# Tuning a minibinder against an EVE domain-containing protein

The target is an EVE domain-containing protein from Micromonosporaceae.

Target sequence: MTSFILTWDGSDTGYFRTNYENDIAATAAGRRVRGRWSFGSRRSGTAAGDRVYLLRQNNRRGIIASGTLADGTIFPAPHWAGDPLKVTYYADILWDRVLPVADRLPFEELLTGAPGHNWRHIFASGQRLRPPADDQLADLWAFHTGEPGKSEGHD

Starting binder: HHFYYYFIKYVFQNLSNGDINALIIRLIQIGDPETVDLAREILRNMSPEMRERQLDSIRDVLEDGDPNYPEILEALRRNSPELYDLITQ

Here is the predicted structure of the unmutated complex.
């Protein structure tokens, strides 16, 4: 299983706004919701069930969502901002948790709690989150969302 | 080269780091002598820190994320040994 960081530039067009509030409610209720997100220039190297985290950038930075790749297929489509001259690559995501921006896992906690990744230099969606940062973020996220973490005890 | 100077200045003044990353990857994927040369020149005009972060992202996408990587490497080796070296290590 491989983990990836997907990015939202913090704009109204970055996350399809008509779905965002519905996705928050649905995942808070324990449902998984299908979505689609850019993997930037990545064209392969993904598999069904691979982990994804959505990082909001530029303003109110932090992790706002988690999910998995639905089938691992990456495909070209018009750029998410609607620019017909740009092509980027997308994958289908099953979101298992989407947070309001106010409830995000703050960027500053990534710097201290998941220092294995260079969070200050993420400028493209679809970067692989390598060990140990994948486990570090999984633990931070589980604690932040109230889910059992990797380091959680038994029973 | 005078044309590269003005184009590269435009790139850094008008494109985000993510747009620049995607541009460099696309120029490398095309693999023509002129596009590879331009990709190298854009990278040369970055600070050493930014250049290494851009290269980390480019390597991640090309090596593990592009099914045409062997052909890309051959075009790099042929057209820009310097850029080939940067991408492969």

All structures and binding outcomes here are computational predictions, and none has been measured.

## The binder's loop and its neighbours

The first variant is N21V+G65W. Binder N21, on helix 2, rests against target F123, while the backbone of binder loop residue G65 hydrogen bonds to target R43 and S44. The pair loosens the predicted grip, so the starting design remains the incumbent, the best so far. No reliable bound structure emerges. Tryptophan may crowd a close backbone approach, but either mutation could be responsible.

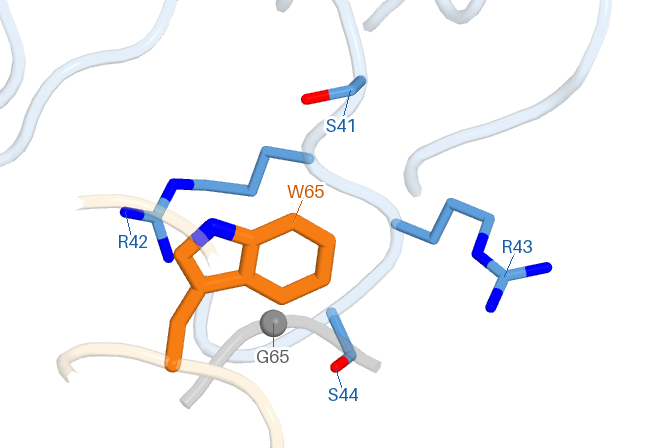
G65W beside target S41 to S44, with the old residue gray, the new one orange and the target's residues blue. The close-ups each come from a single predicted structure, whose polar contacts are dashed; the text goes by what most predictions agree on, which may be fewer bonds.

Next, D64K reverses the charge of a loop aspartate that forms a salt bridge with target R128. What it does, basically, is reduce predicted binding. The variant cannot be placed with confidence, plausibly because the arginine repels lysine.

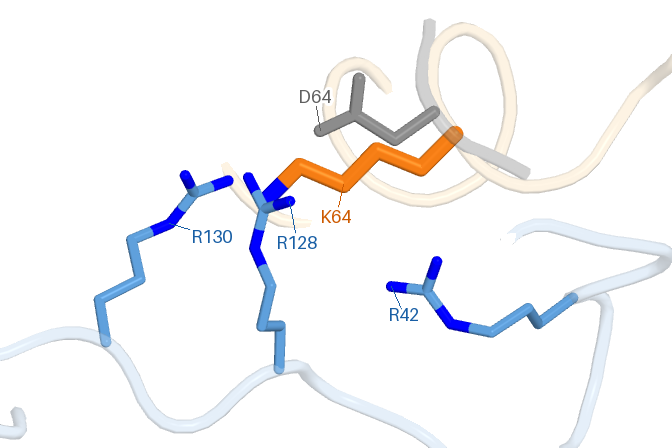
D64K laid onto the incumbent's pose, with target R42, R128 and R130.

D66Q replaces another loop aspartate, this one paired with target R43. The variant's affinity is estimated to be higher than the incumbent's, and the mutation is carried forward. Q66 lies against target R43 and hydrogen bonds to it and to the backbone of target S41, while its own backbone bonds to target S44. Binder G65 loses a bond to S44, but binder M50 and P67 gain contact with target F123 and R43, respectively. Glutamine's extra reach and ability to donate hydrogen bonds probably outweigh the lost salt bridge.

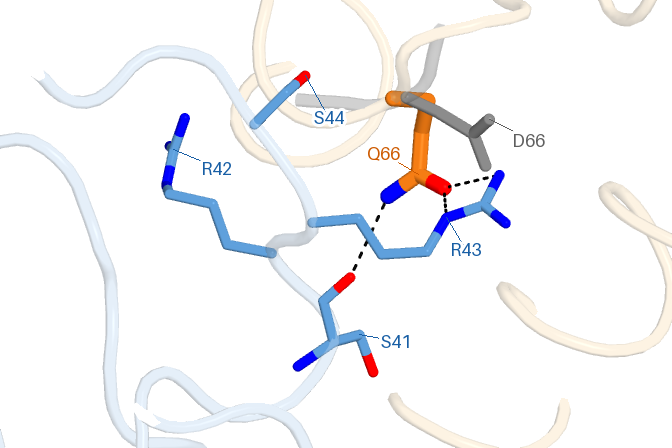
D66Q with target S41, R42, R43 and S44.

D64Q makes the same swap at binder D64, which now bridges target R42 and R128. The modelled grip loosens. Q64 still touches and hydrogen bonds to R128, but both salt bridges are gone. Taken with D64K, this suggests that the negative charge itself matters here.

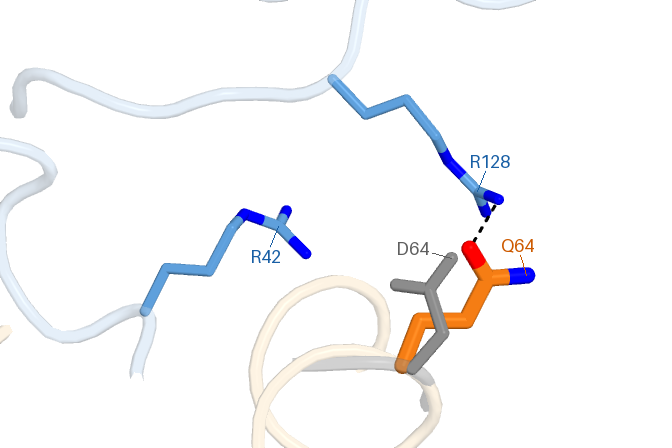
D64Q with target R42 and R128.

Q66Y puts a ring in place of the glutamine that engages target S41, R43 and S44. The upshot is reduced predicted binding. Y66 keeps the bond to the S41 backbone and sits against S41 and R43, but its position no longer bonds to R43 or S44. Binder G65 regains its S44 bond, and binder P67 leaves R43. Packing seems a poor substitute for glutamine's polar network.

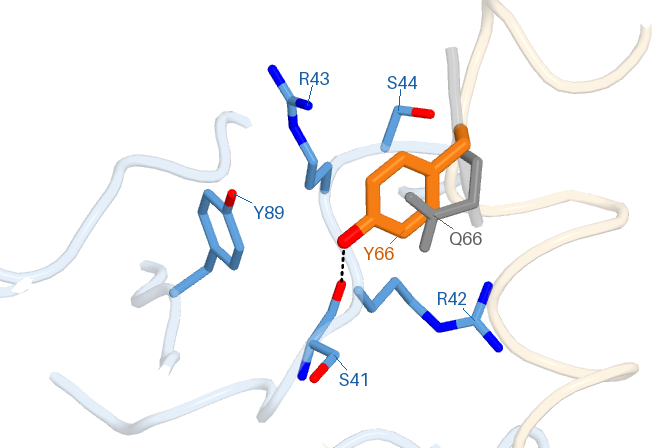
Q66Y with target S41 to S44 and Y89.

E63D+Q66R changes that glutamine again and shortens binder E63, a helix 4 residue salt-bridged to target R130. Estimated affinity is far lower than the incumbent's, with no dependable pose. Arginine next to target R43 invites repulsion, and aspartate may fall short of R130, but the two effects cannot be separated.

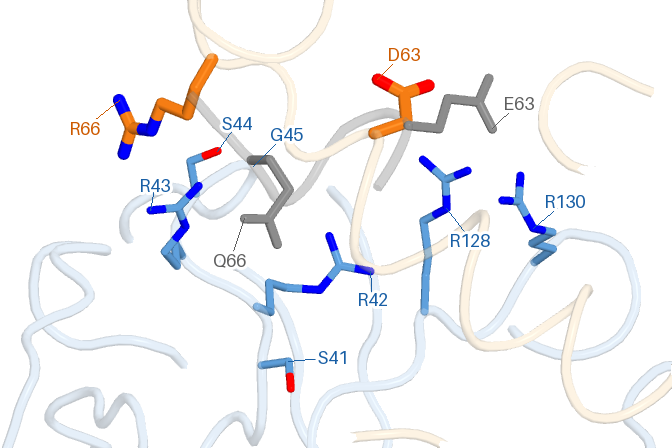
E63D+Q66R laid onto the incumbent's pose, with target S41 to G45, R128 and R130.

Q66L+N68Q alters two binder loop residues that both hydrogen bond to target R43. The binder is predicted to hold on more loosely. L66 only packs against R43, and Q68 makes no lasting contact. The missing hydrogen bonds are a likely cause, though neither mutation is tested alone.

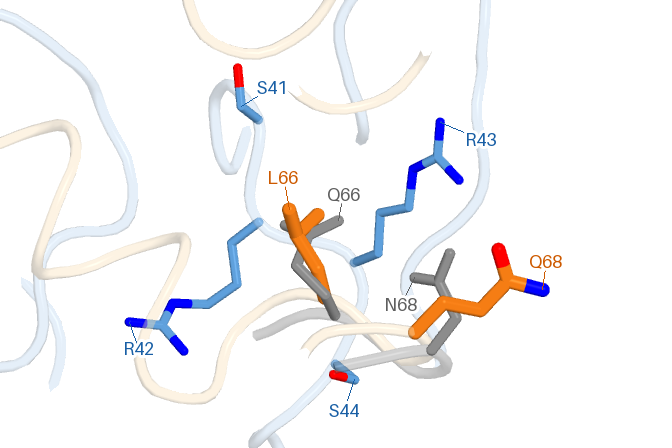
Q66L+N68Q with target S41 to S44.

Over on helix 2, G18I adds a branched side chain where glycine just grazes target F123. What this does is cut predicted binding sharply, leaving no convincing complex. There may simply be no room for isoleucine so near the ring.

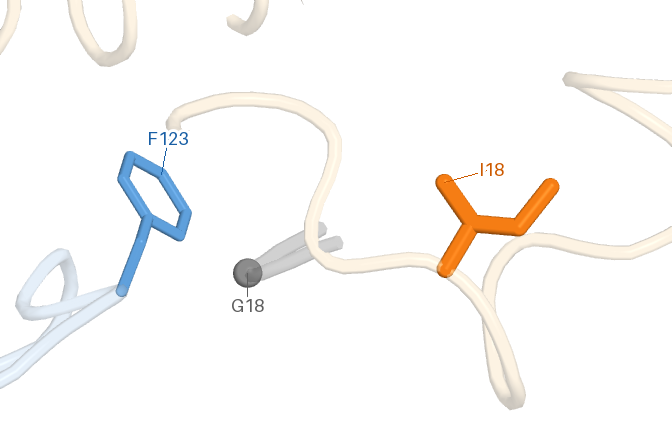
G18I laid onto the incumbent's pose, with target F123.

Q66D+T88V restores the original aspartate in place of the glutamine bonded to target S41, R43 and S44, and changes a helix 6 threonine with no stable target contact. Affinity is estimated to be below the incumbent's. D66 recovers its salt bridge to R43, but glutamine's network disappears, along with binder D64's bridge to target R42 and binder P67's contact with R43. V88 does not engage the target either. Since D66Q helps on its own, its reversal is the likelier cause.

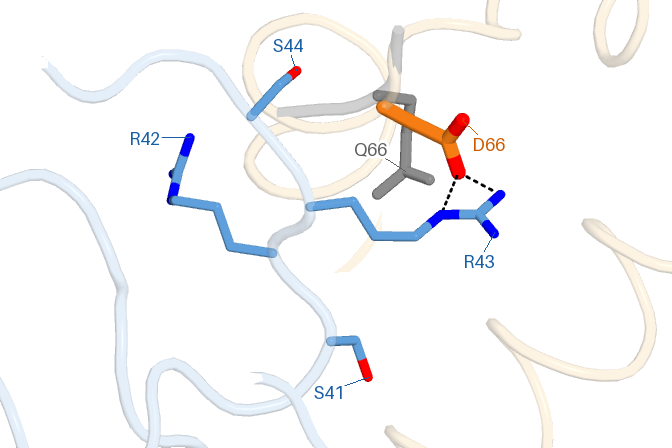
Q66D with target S41 to S44.

## The binder's helices, facing target F123 and the Q127–R128 strand

D60E lengthens a helix 4 aspartate that forms salt bridges with target R42 and R130 and bonds to the backbone of target R128. The predicted grip stays about as it was, and the incumbent keeps D60. E60 preserves those interactions and adds contact with target Q127, while binder P67 reaches target S44. The site appears to accommodate the extra length without profiting from it.

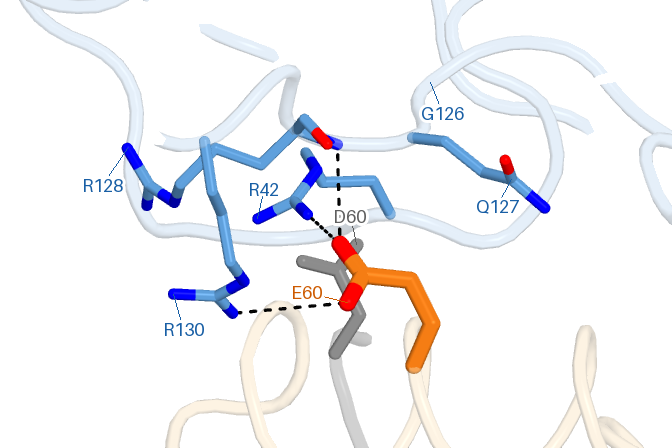
D60E with target R42, G126, Q127, R128 and R130.

N21F+R53Y introduces two aromatic rings. Binder N21 touches target F123 from helix 2, and binder R53 touches target H121 and F123 from helix 4. What the pair does, basically, is give predicted binding a large boost, and both mutations join D66Q in the incumbent. F21 packs against target F123 and A124, and Y53 against target N118, H121 and F123. Binder S57 also gains contact with F123, while binder D64 settles against target R128 and loses its bridge to target R42. The rings probably bury F123 more fully than the polar side chains do, but the credit belongs to the pair, as neither is tried alone.

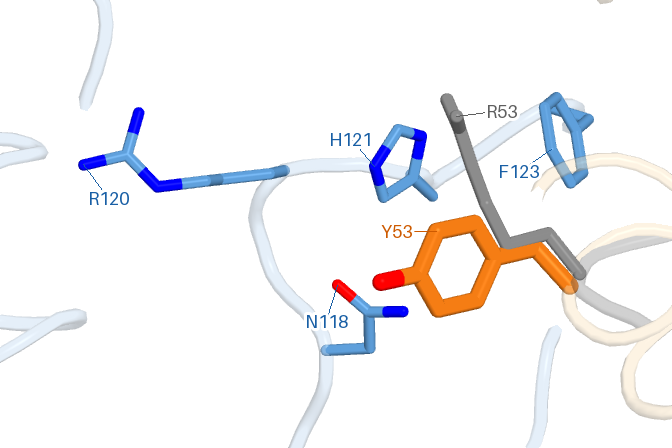
R53Y with target N118, R120, H121 and F123.

N17S shortens another helix 2 residue that leans on target F123. Its estimated affinity is close to the incumbent's, so N17 stays. S17 still touches the ring, although binder S57 no longer does. The amide at position 17 seems dispensable.

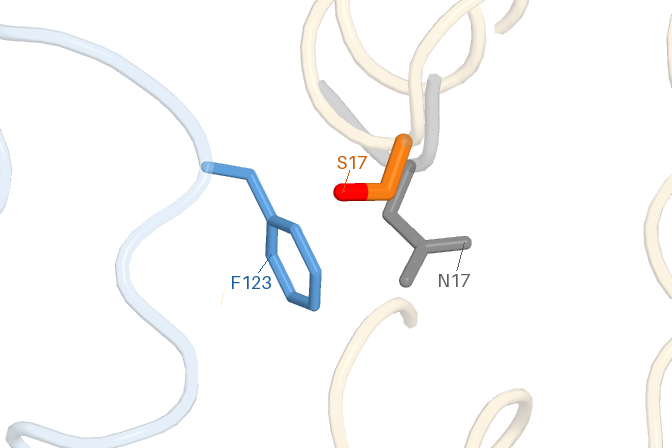
N17S with target F123.

S57Y enlarges a helix 4 serine that touches target F123 and hydrogen bonds to target Q127. The computed grip weakens. Y57 keeps both interactions, packs against target I122 and Q127, and bonds to the backbone of target H121. However, binder M50 loses F123, and the backbone of binder D60 loses a bond to target R42. Tyrosine's own contacts do not explain the decline, but it may be nudging the helix out of place.

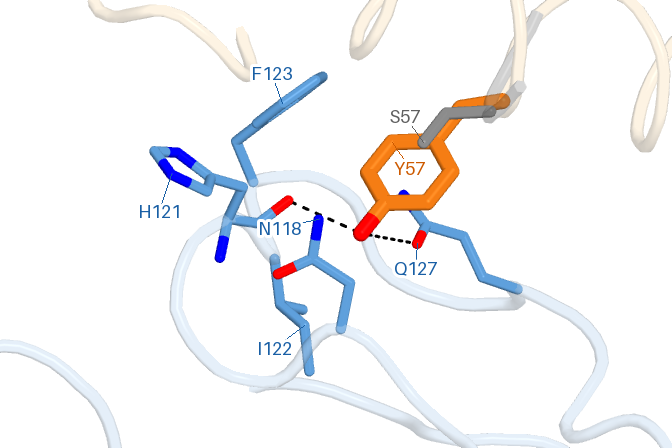
S57Y with target N118, H121, I122, F123 and Q127.

D60N removes the charge from binder D60, which now forms salt bridges with target R42, R128 and R130, bonds to the R128 backbone, and bonds to R42 through its own backbone. The effect is to boost predicted binding, and this variant becomes the incumbent. N60 keeps both backbone-mediated bonds, hydrogen bonds to R42 with its side chain, and nestles against target Q127 and R128. Binder D64 also regains its salt bridge with R42. Since both acids and the amide are accommodated, fit and hydrogen bonding likely matter more than charge here, and a neutral residue may free R42 to pair with D64.

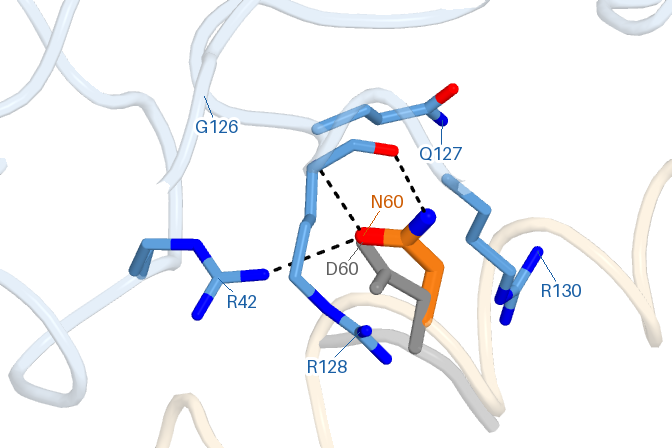
D60N with target R42, G126, Q127, R128 and R130.

D56E+N60H replaces that asparagine, with its contacts to target R42, Q127 and R128, and lengthens binder D56, a helix 4 residue with no persistent target contact. Affinity is estimated to be far below the incumbent's, and no trustworthy pose results. A rigid histidine ring might not fit against the target strand, though a contribution from D56E cannot be excluded.

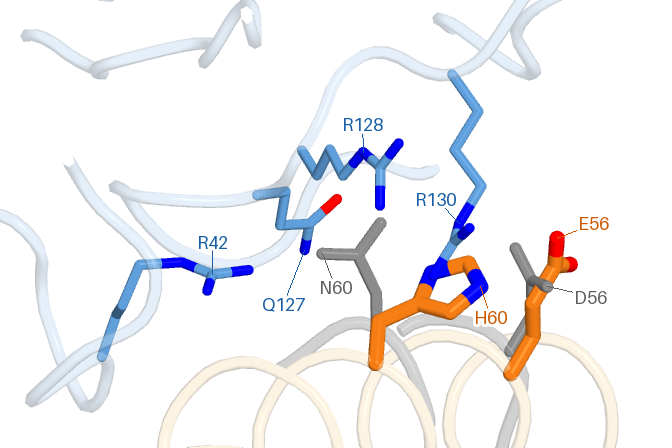
D56E+N60H with target R42, Q127, R128 and R130.

S57V alters the binder serine that sits against target F123 and bonds to target Q127. The predicted grip loosens greatly, and the binding mode becomes uncertain. Size alone is an unlikely explanation, because the larger tyrosine costs less. Valine lacks the hydroxyl that serine and tyrosine offer Q127, and its branching near the backbone may suit this spot on the helix poorly.

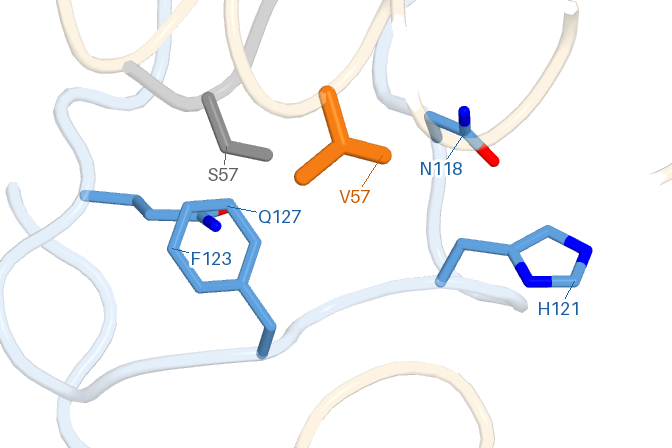
S57V with target N118, H121, F123 and Q127.

## The whole interface

The best design overall is N21F+R53Y+D60N+D66Q. It is predicted to bind far better than the starting design, and its interface is modelled with confidence.

Final binder: HHFYYYFIKYVFQNLSNGDIFALIIRLIQIGDPETVDLAREILRNMSPEMREYQLDSIRNVLEDGQPNYPEILEALRRNSPELYDLITQ

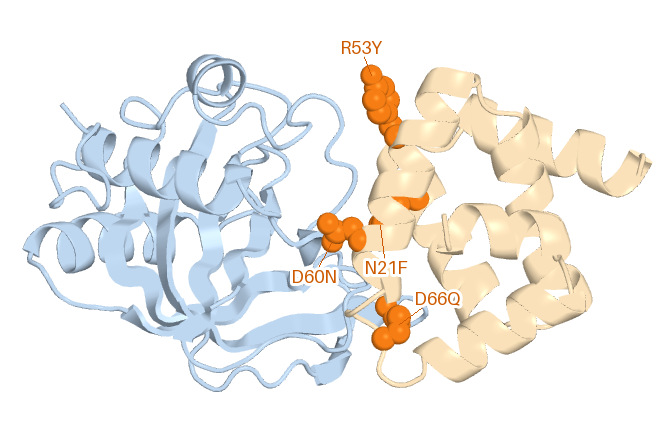
The final complex, with the target pale blue, the binder pale orange and the side chains that differ from the start as orange spheres.

Around target F123, the predictions favor aromatic side chains at binder positions 21 and 53, taken together, with support from binder N17, M50 and Q54. That preference for bulk does not extend to every neighbour. Binder position 18 does better as glycine than as isoleucine, and position 57 prefers small, polar serine to tyrosine or valine. Position 17 accepts asparagine or serine.

Along the target's arginine-rich surface, the predictions favor selective use of negative charge. Binder position 64 wants an acid to pair with target R42 and R128, whereas positions 60 and 66 do best with neutral amides that can donate hydrogen bonds to the target backbone. Binder G65 is worth keeping for its backbone pairing with target R43 and S44, although it is only changed as part of a pair. The things to avoid are positive charge in this binder loop, trading Q66's hydrogen bonds for packing, and adding contacts at one position at the expense of those nearby.